# An antibody Fv against a DUF4242 domain-containing protein

## The starting interface

The starting design is an antibody Fv that sits across an acidic helix and neighbouring strand residues of a DUF4242 domain-containing protein from Alphaproteobacteria bacterium.

Target: MHLTEKAITENFDLLFYLEGKNAAGEAIWCYVTVPPDEVEVFLEQSAQPGFRPAEFADIVASGTGEPTDQEKDRLEDELGLERGVL

Starting design: VH: DVQLQESGPSLVKPSQTLSLTCSVTGDSISSKIWSWIRKFPGNRLEYMGYVYRDGDTDYNPSLKSRISITRDTSKNQYYLDLNSVTTEDTATYYCANYRGDYWGQGTLVTVSA VL: DIVLTQSPATLSVTPGNSVSLSCRASQSVDKVLHWYQQKSHESPRLLIKFAKKLESGIPSRFSGSGSGTDFTLSINSVETEDFGMYFCQQSFFDPLTFGGGTKLEIK

A model of the two together, with the target as the first chain:
């Protein structure tokens, strides 16, 4: 599981990008939002074996392989972020 | 301060192309993703498609052979073309940004012989 | 396509009482579920994004909850201006889809 902080949304939630592999070995990714007061717990849990992002954060986009420019553009637009930030 | 307004014909004959314009004021059309949505009689809403900030488009598969969304950044407008219409395309057509916080007032288009 | 099933189709309420409107997705959309209000002869108005995030200018009597397949819009102490149609909408999967709506009407 590789975790990267990407942005702060207009509601001050932190946006994280996560990538890993599913049970079939296929590359997977997701973007999650985490309220500021929950970030410490989220980071602690993200380092644990068997970490499931949906249990500790709000998934706002996901997919396989790598996110496309269009998938990023839609998420940036929905979250009030400038194009190209993600 | 962002405002959208639909314009175009209110009556279209079967087999013709339905063409609508959305005029945007208060923001540059290239700063957002813009969409077309329609509401059928009976209150069913359908997302038709949208144009990304780079000008690429994404269409509802149910419409993909008939729909075209384009834009003109110099006029700050984007457009809907829906080909080969039938009476089942009768609906109120809305323009809106992808995020969904700005909508036009909607325009009723009737498809009738 | 993701089907969003809203229930009930019509909900009658006396002003001052509280209500909950249900939206169920045919498969998980995580939290990527939004709520709109549409009054007669008006355009849809965005109320809530991402299941629970209240939009600017929307009264605090509106709230949202849920994740995965089951979502709820709650209105505490319904006011007369709240009557109208309510739609849920998902943007997790293409094509983007709306629910069939719930009509909130005076009892």

Numbering is sequential along each chain. Antibody residues are marked HC (heavy chain) or LC (light chain), and unmarked residues belong to the target. All structures and binding effects here come from computation, not experiment.

The heavy chain covers the helix from Q70 to E78. The light chain shares R74 and E78 with it and extends over the strand from D58 to A61. Each design is made from the current lead, initially this Fv, and compared with it.

## The acidic helix and its flanks

HC R53K with LC F50Y/D94E is predicted to bind more weakly. In CDR-H2, HC R53 forms salt bridges with D73 and E76, whereas lysine only rests against R83. LC Y50 hydrogen-bonds to E78, and LC E94 preserves the salt bridge to R74. Lysine may lack the reach and bonding capacity of arginine, though three simultaneous mutations leave the cause open.

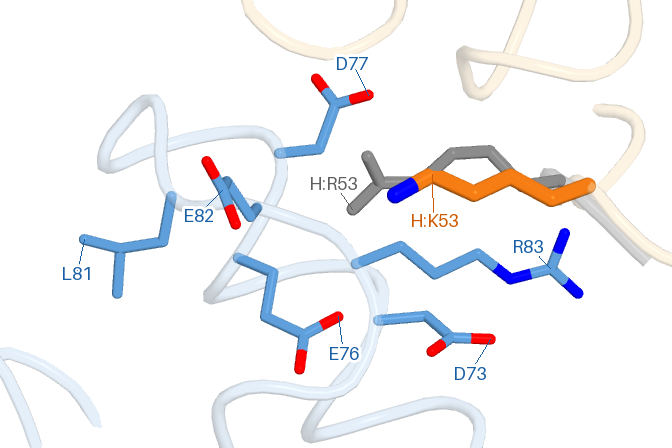
HC R53K near D73, E76, D77 and R83, with the old side chain gray, the new one orange and target residues blue. Each close-up shows one of several predicted models, with close polar atoms joined by dashes; a bond that most other predictions lack is treated as absent in the text.

With HC Y98K and LC F50L/S91A, predicted affinity falls sharply. The CDR-H3 tyrosine lies against R74, D77 and E78, and its replacement puts a positive charge beside R74. LC L50 keeps V60 but loses E78 and L79, while LC A91 cannot make the serine's hydrogen bond to E78. Repulsion and lost contacts probably both contribute.

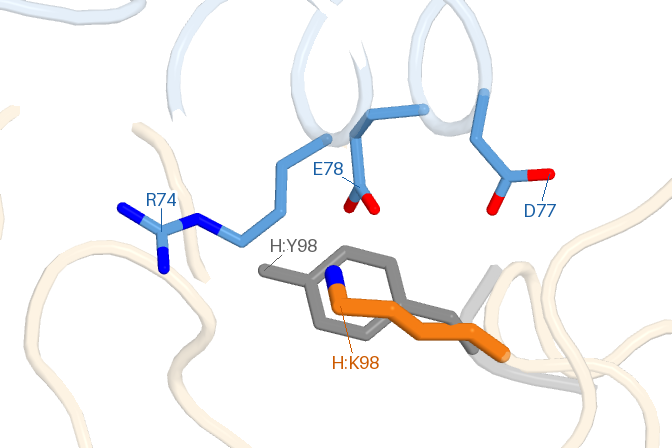
HC Y98K beside R74, D77 and E78.

The framework mutation LC K49N lowers predicted affinity. Lysine lies along E78 and pairs with its charge, but the shorter, neutral asparagine hardly reaches it. Positive charge appears useful here, even outside the CDRs.

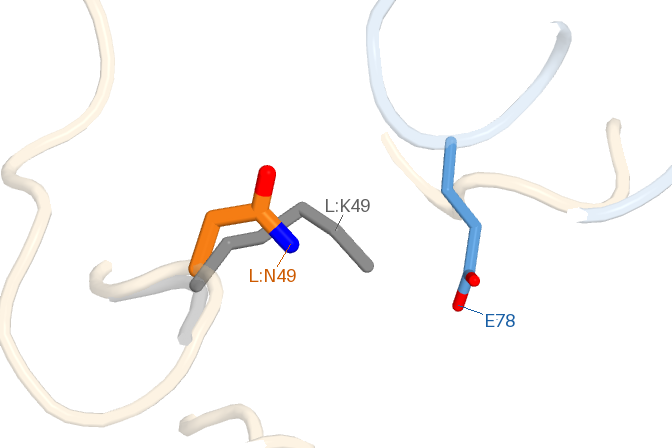
LC K49N next to E78.

HC R99F with LC D30N/F50W is predicted to bind far more weakly, and its placement on the target is too uncertain to read contacts from. In the lead, HC R99 pairs with E10 and hydrogen-bonds to D77 and E78, LC D30 touches I59, and LC F50 covers V60, E78 and L79. Losing a cation or crowding in a larger ring could each be responsible.

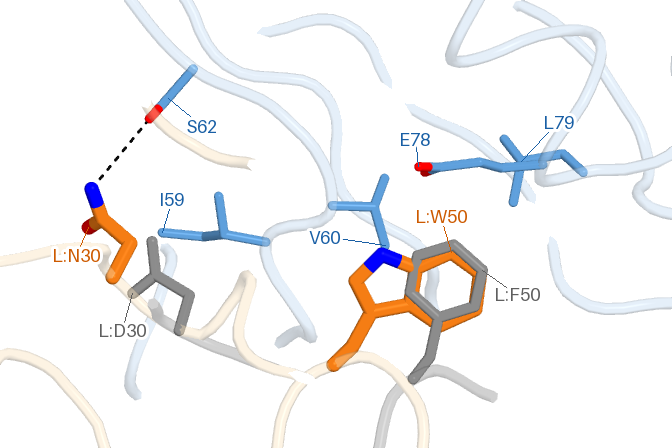
LC F50W and LC D30N with I59, V60, S62, E78 and L79.

## Side-chain packing on the helix and strand

Predicted affinity rises with HC I33L/Y98L, and this design becomes the current lead. HC L33, in CDR-H1, retains the isoleucine's contacts with D73, R74 and D77. HC L98 still meets R74 and E78 but gives up D77. Elsewhere, HC D56 gains a hydrogen bond to Q70 and HC D54 loses its salt bridge to R83. Leucines may fit well against the carbon portions of the helix side chains, but the contacts do not clearly explain the gain or assign it to either mutation.

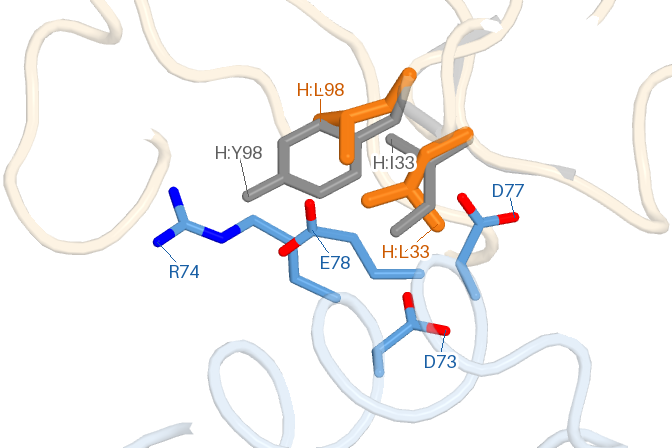
HC I33L/Y98L against D73, R74, D77 and E78.

HC Y52D is predicted to bind more weakly. The tyrosine ring leans on Q70 and D73. Aspartate hydrogen-bonds to Q70 but brings negative charge close to D73, and the hydrogen bonds from HC L33 to D77 and HC Y50 to R74 disappear. HC D54 regains its bridge to R83, yet the loop as a whole may now be too acidic for this surface.

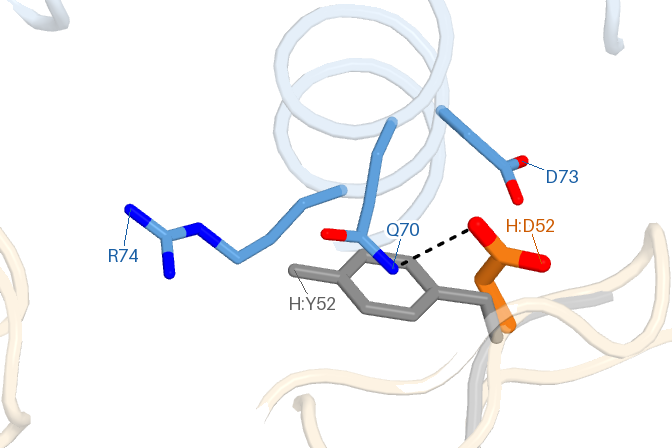
HC Y52D near Q70, D73 and R74.

LC F50V brings a large fall in predicted affinity. The CDR-L2 phenylalanine spans V60, E78 and L79, linking strand and helix, while valine merely grazes D58 to V60. HC L98 also loses contact with E78. A small, branched side chain seems unable to fill this largely hydrophobic patch.

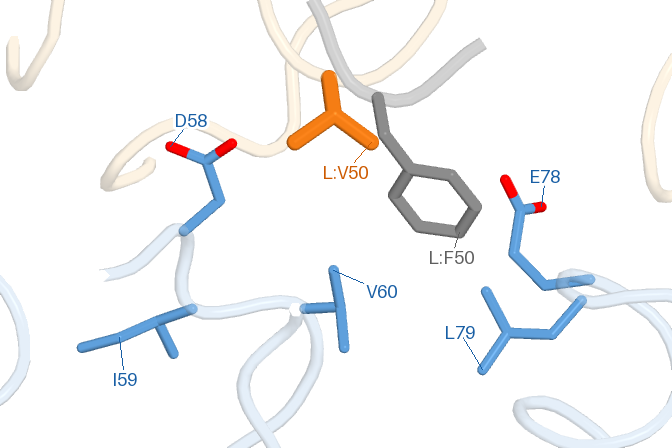
LC F50V with D58, I59, V60, E78 and L79.

## CDR-H2 and its surroundings

HC D58E leaves predicted affinity essentially unchanged, and the lead is kept. Neither acid makes a lasting contact with the target, so the extra methylene presumably has little to act on.

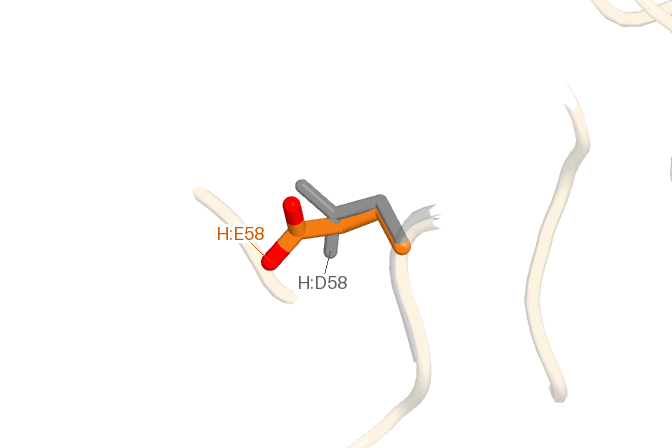
HC D58E, with no target residue close enough to draw.

For HC R53D, predicted affinity falls steeply. Arginine's salt bridges to D73 and E76 and its hydrogen bonds to D73 give way to an acid facing D73. Aspartate does pair with R83, but this evidently fails to compensate. As a lone mutation, it is direct evidence that the arginine matters.

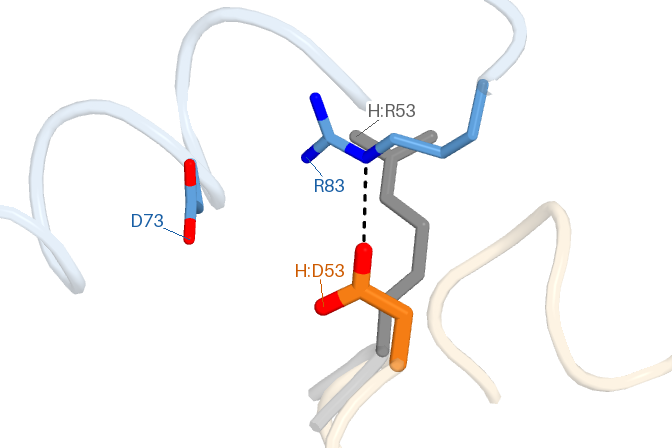
HC R53D near D73 and R83, with the old binder laid onto the new pose.

HC Y52M with LC S91A/D94E is predicted to bind much more weakly. Methionine keeps the tyrosine's contact with Q70 but loses D73. LC A91 retains a backbone hydrogen bond to R74 and loses the one to E78, while LC E94 still pairs with R74. Removing a partner of E78 is a plausible cost, though it is not isolated here.

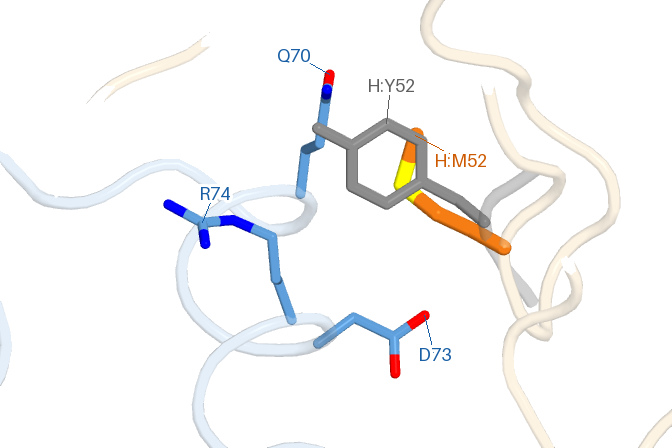
HC Y52M beside Q70, D73 and R74.

Combining HC R53Q with LC D30T greatly reduces predicted affinity. Neutral glutamine touches R83 but makes none of arginine's bonds to D73 and E76. In CDR-L1, threonine loses the aspartate's contact with I59 and only brushes V60 to S62. The result fits a need for arginine, although the light-chain mutation may add to the loss.

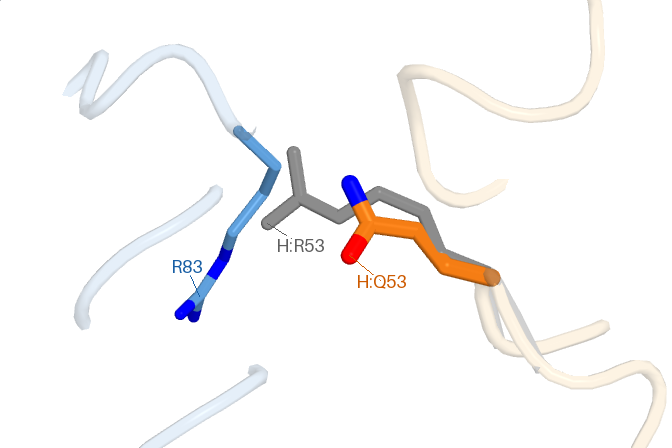
HC R53Q near R83, with the old binder laid onto the new pose.

HC R53H/L98D/D101E is predicted to bind far more weakly, with no reliable model of the complex. It replaces the arginine serving D73 and E76 with a shorter, mostly neutral histidine, and puts an acid where leucine meets R74 and E78. Either could be costly on an acidic helix. HC D101 has no persistent target contact in the lead.

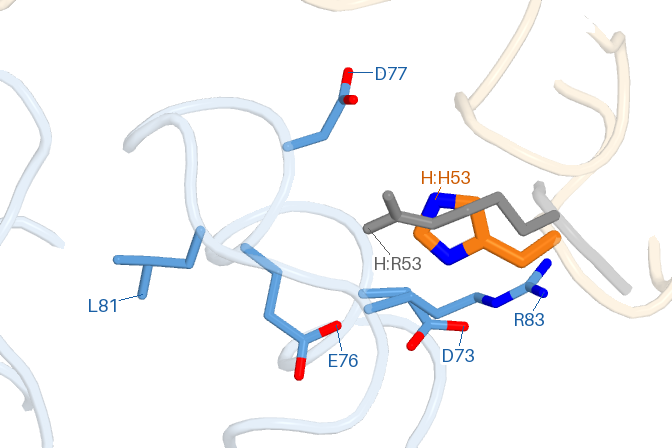
HC R53H with D73, E76, D77 and R83.

HC Y52D/D54N with LC D30H is predicted to bind more tightly and takes over as the current lead. HC D52 again trades ring contacts for a hydrogen bond to Q70, close to the charge of D73. HC N54 hydrogen-bonds to R83, which the aspartate scarcely touches in the previous lead, and LC H30 keeps the contact with I59. Because HC Y52D alone lowers predicted affinity, its companions appear to make the difference, perhaps by removing two negative charges facing an acidic target. Their separate shares are unknown.

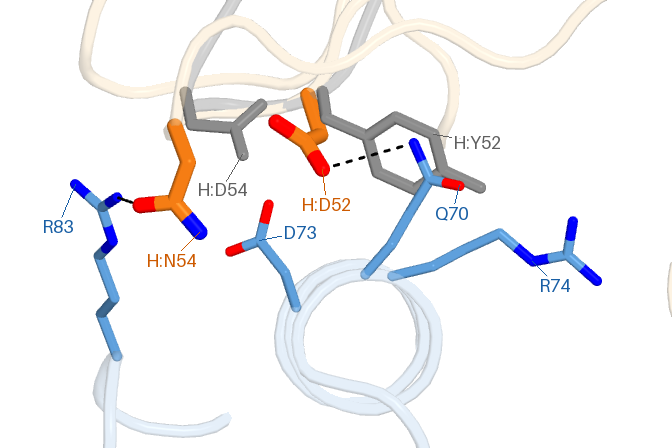
HC Y52D/D54N among Q70, D73, R74 and R83.

## CDR-L3 and the helix

LC S91R raises predicted affinity and is carried forward as the current lead. The backbone hydrogen bond to R74 remains, and serine's hydrogen bond to E78 becomes a salt bridge. LC H34 gains a hydrogen bond to E78, while LC K49 switches its salt bridge from E78 to E10. The added cation seems to let the light chain serve both glutamates.

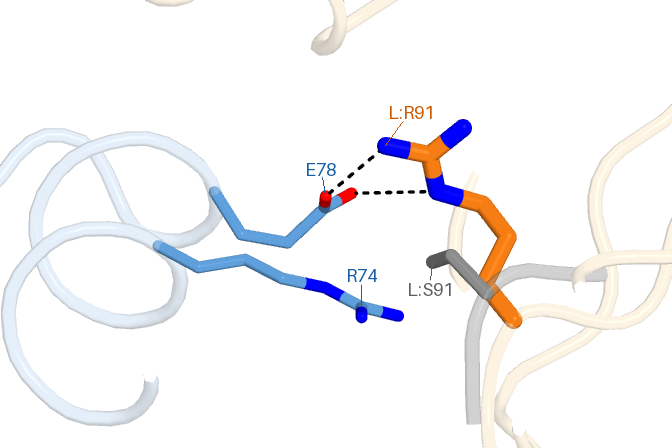
LC S91R with R74 and E78.

Predicted affinity falls a long way with HC R53Q/L98T and LC R91L, and the binding geometry cannot be modelled with confidence. The lead's arginines pair with D73 and E78, and its HC L98 sits against R74. Neither glutamine nor leucine can form those salt bridges, a likely cost, and threonine offers less nonpolar surface.

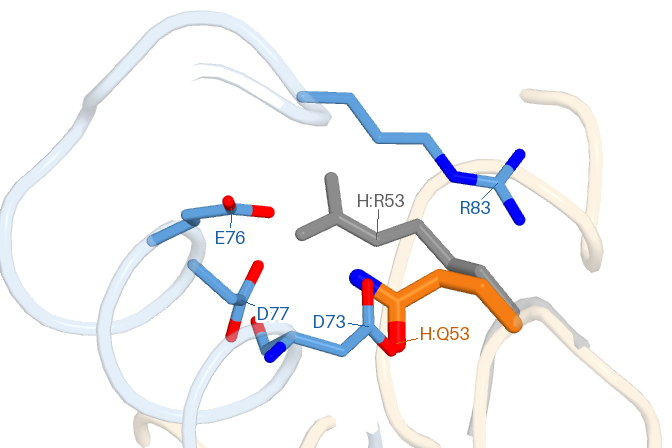
HC R53Q near D73, E76, D77 and R83, with the variant laid onto the earlier design's pose.

## The interface as a whole

The best design overall carries HC I33L/Y52D/D54N/Y98L and LC D30H/S91R. It is predicted to bind far more tightly than the start, with a confidently modelled interface.

Final design: VH: DVQLQESGPSLVKPSQTLSLTCSVTGDSISSKLWSWIRKFPGNRLEYMGYVDRNGDTDYNPSLKSRISITRDTSKNQYYLDLNSVTTEDTATYYCANLRGDYWGQGTLVTVSA VL: DIVLTQSPATLSVTPGNSVSLSCRASQSVHKVLHWYQQKSHESPRLLIKFAKKLESGIPSRFSGSGSGTDFTLSINSVETEDFGMYFCQQRFFDPLTFGGGTKLEIK

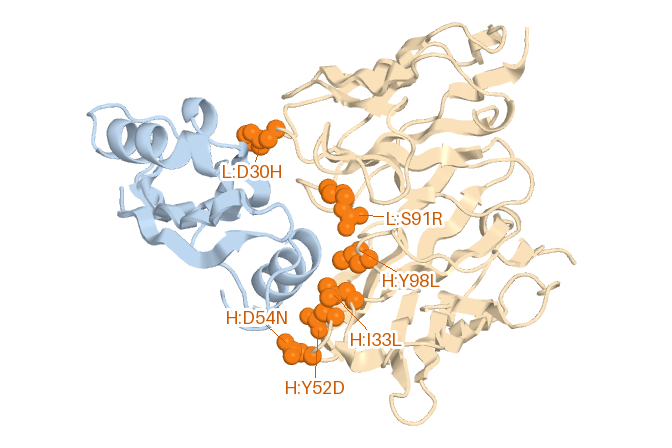
The final complex, with the target pale blue, the binder pale orange and side chains that differ from the start as orange spheres.

The predictions favor positive side chains aimed at the target's acids, especially arginine at HC 53 for D73 and at LC 91 for E78. LC K49 and HC R99 end up paired with E10, and LC K31 and LC K53 with D58 and D13, although the latter two lysines are never varied. R74 takes an acidic partner at LC 94 and nonpolar neighbours, with leucines at HC 33 and HC 98 favored as a pair. The V60 and L79 patch is best served by phenylalanine at LC 50. Aspartate at HC 52 is favored only in the company of HC N54 and LC H30.

The predictions argue against replacing HC R53, even with lysine, shrinking LC F50, or leaving E78 with fewer polar partners. Charged residues at HC 98 and a net gain of negative charge near D73 also appear only in designs with weaker predicted binding.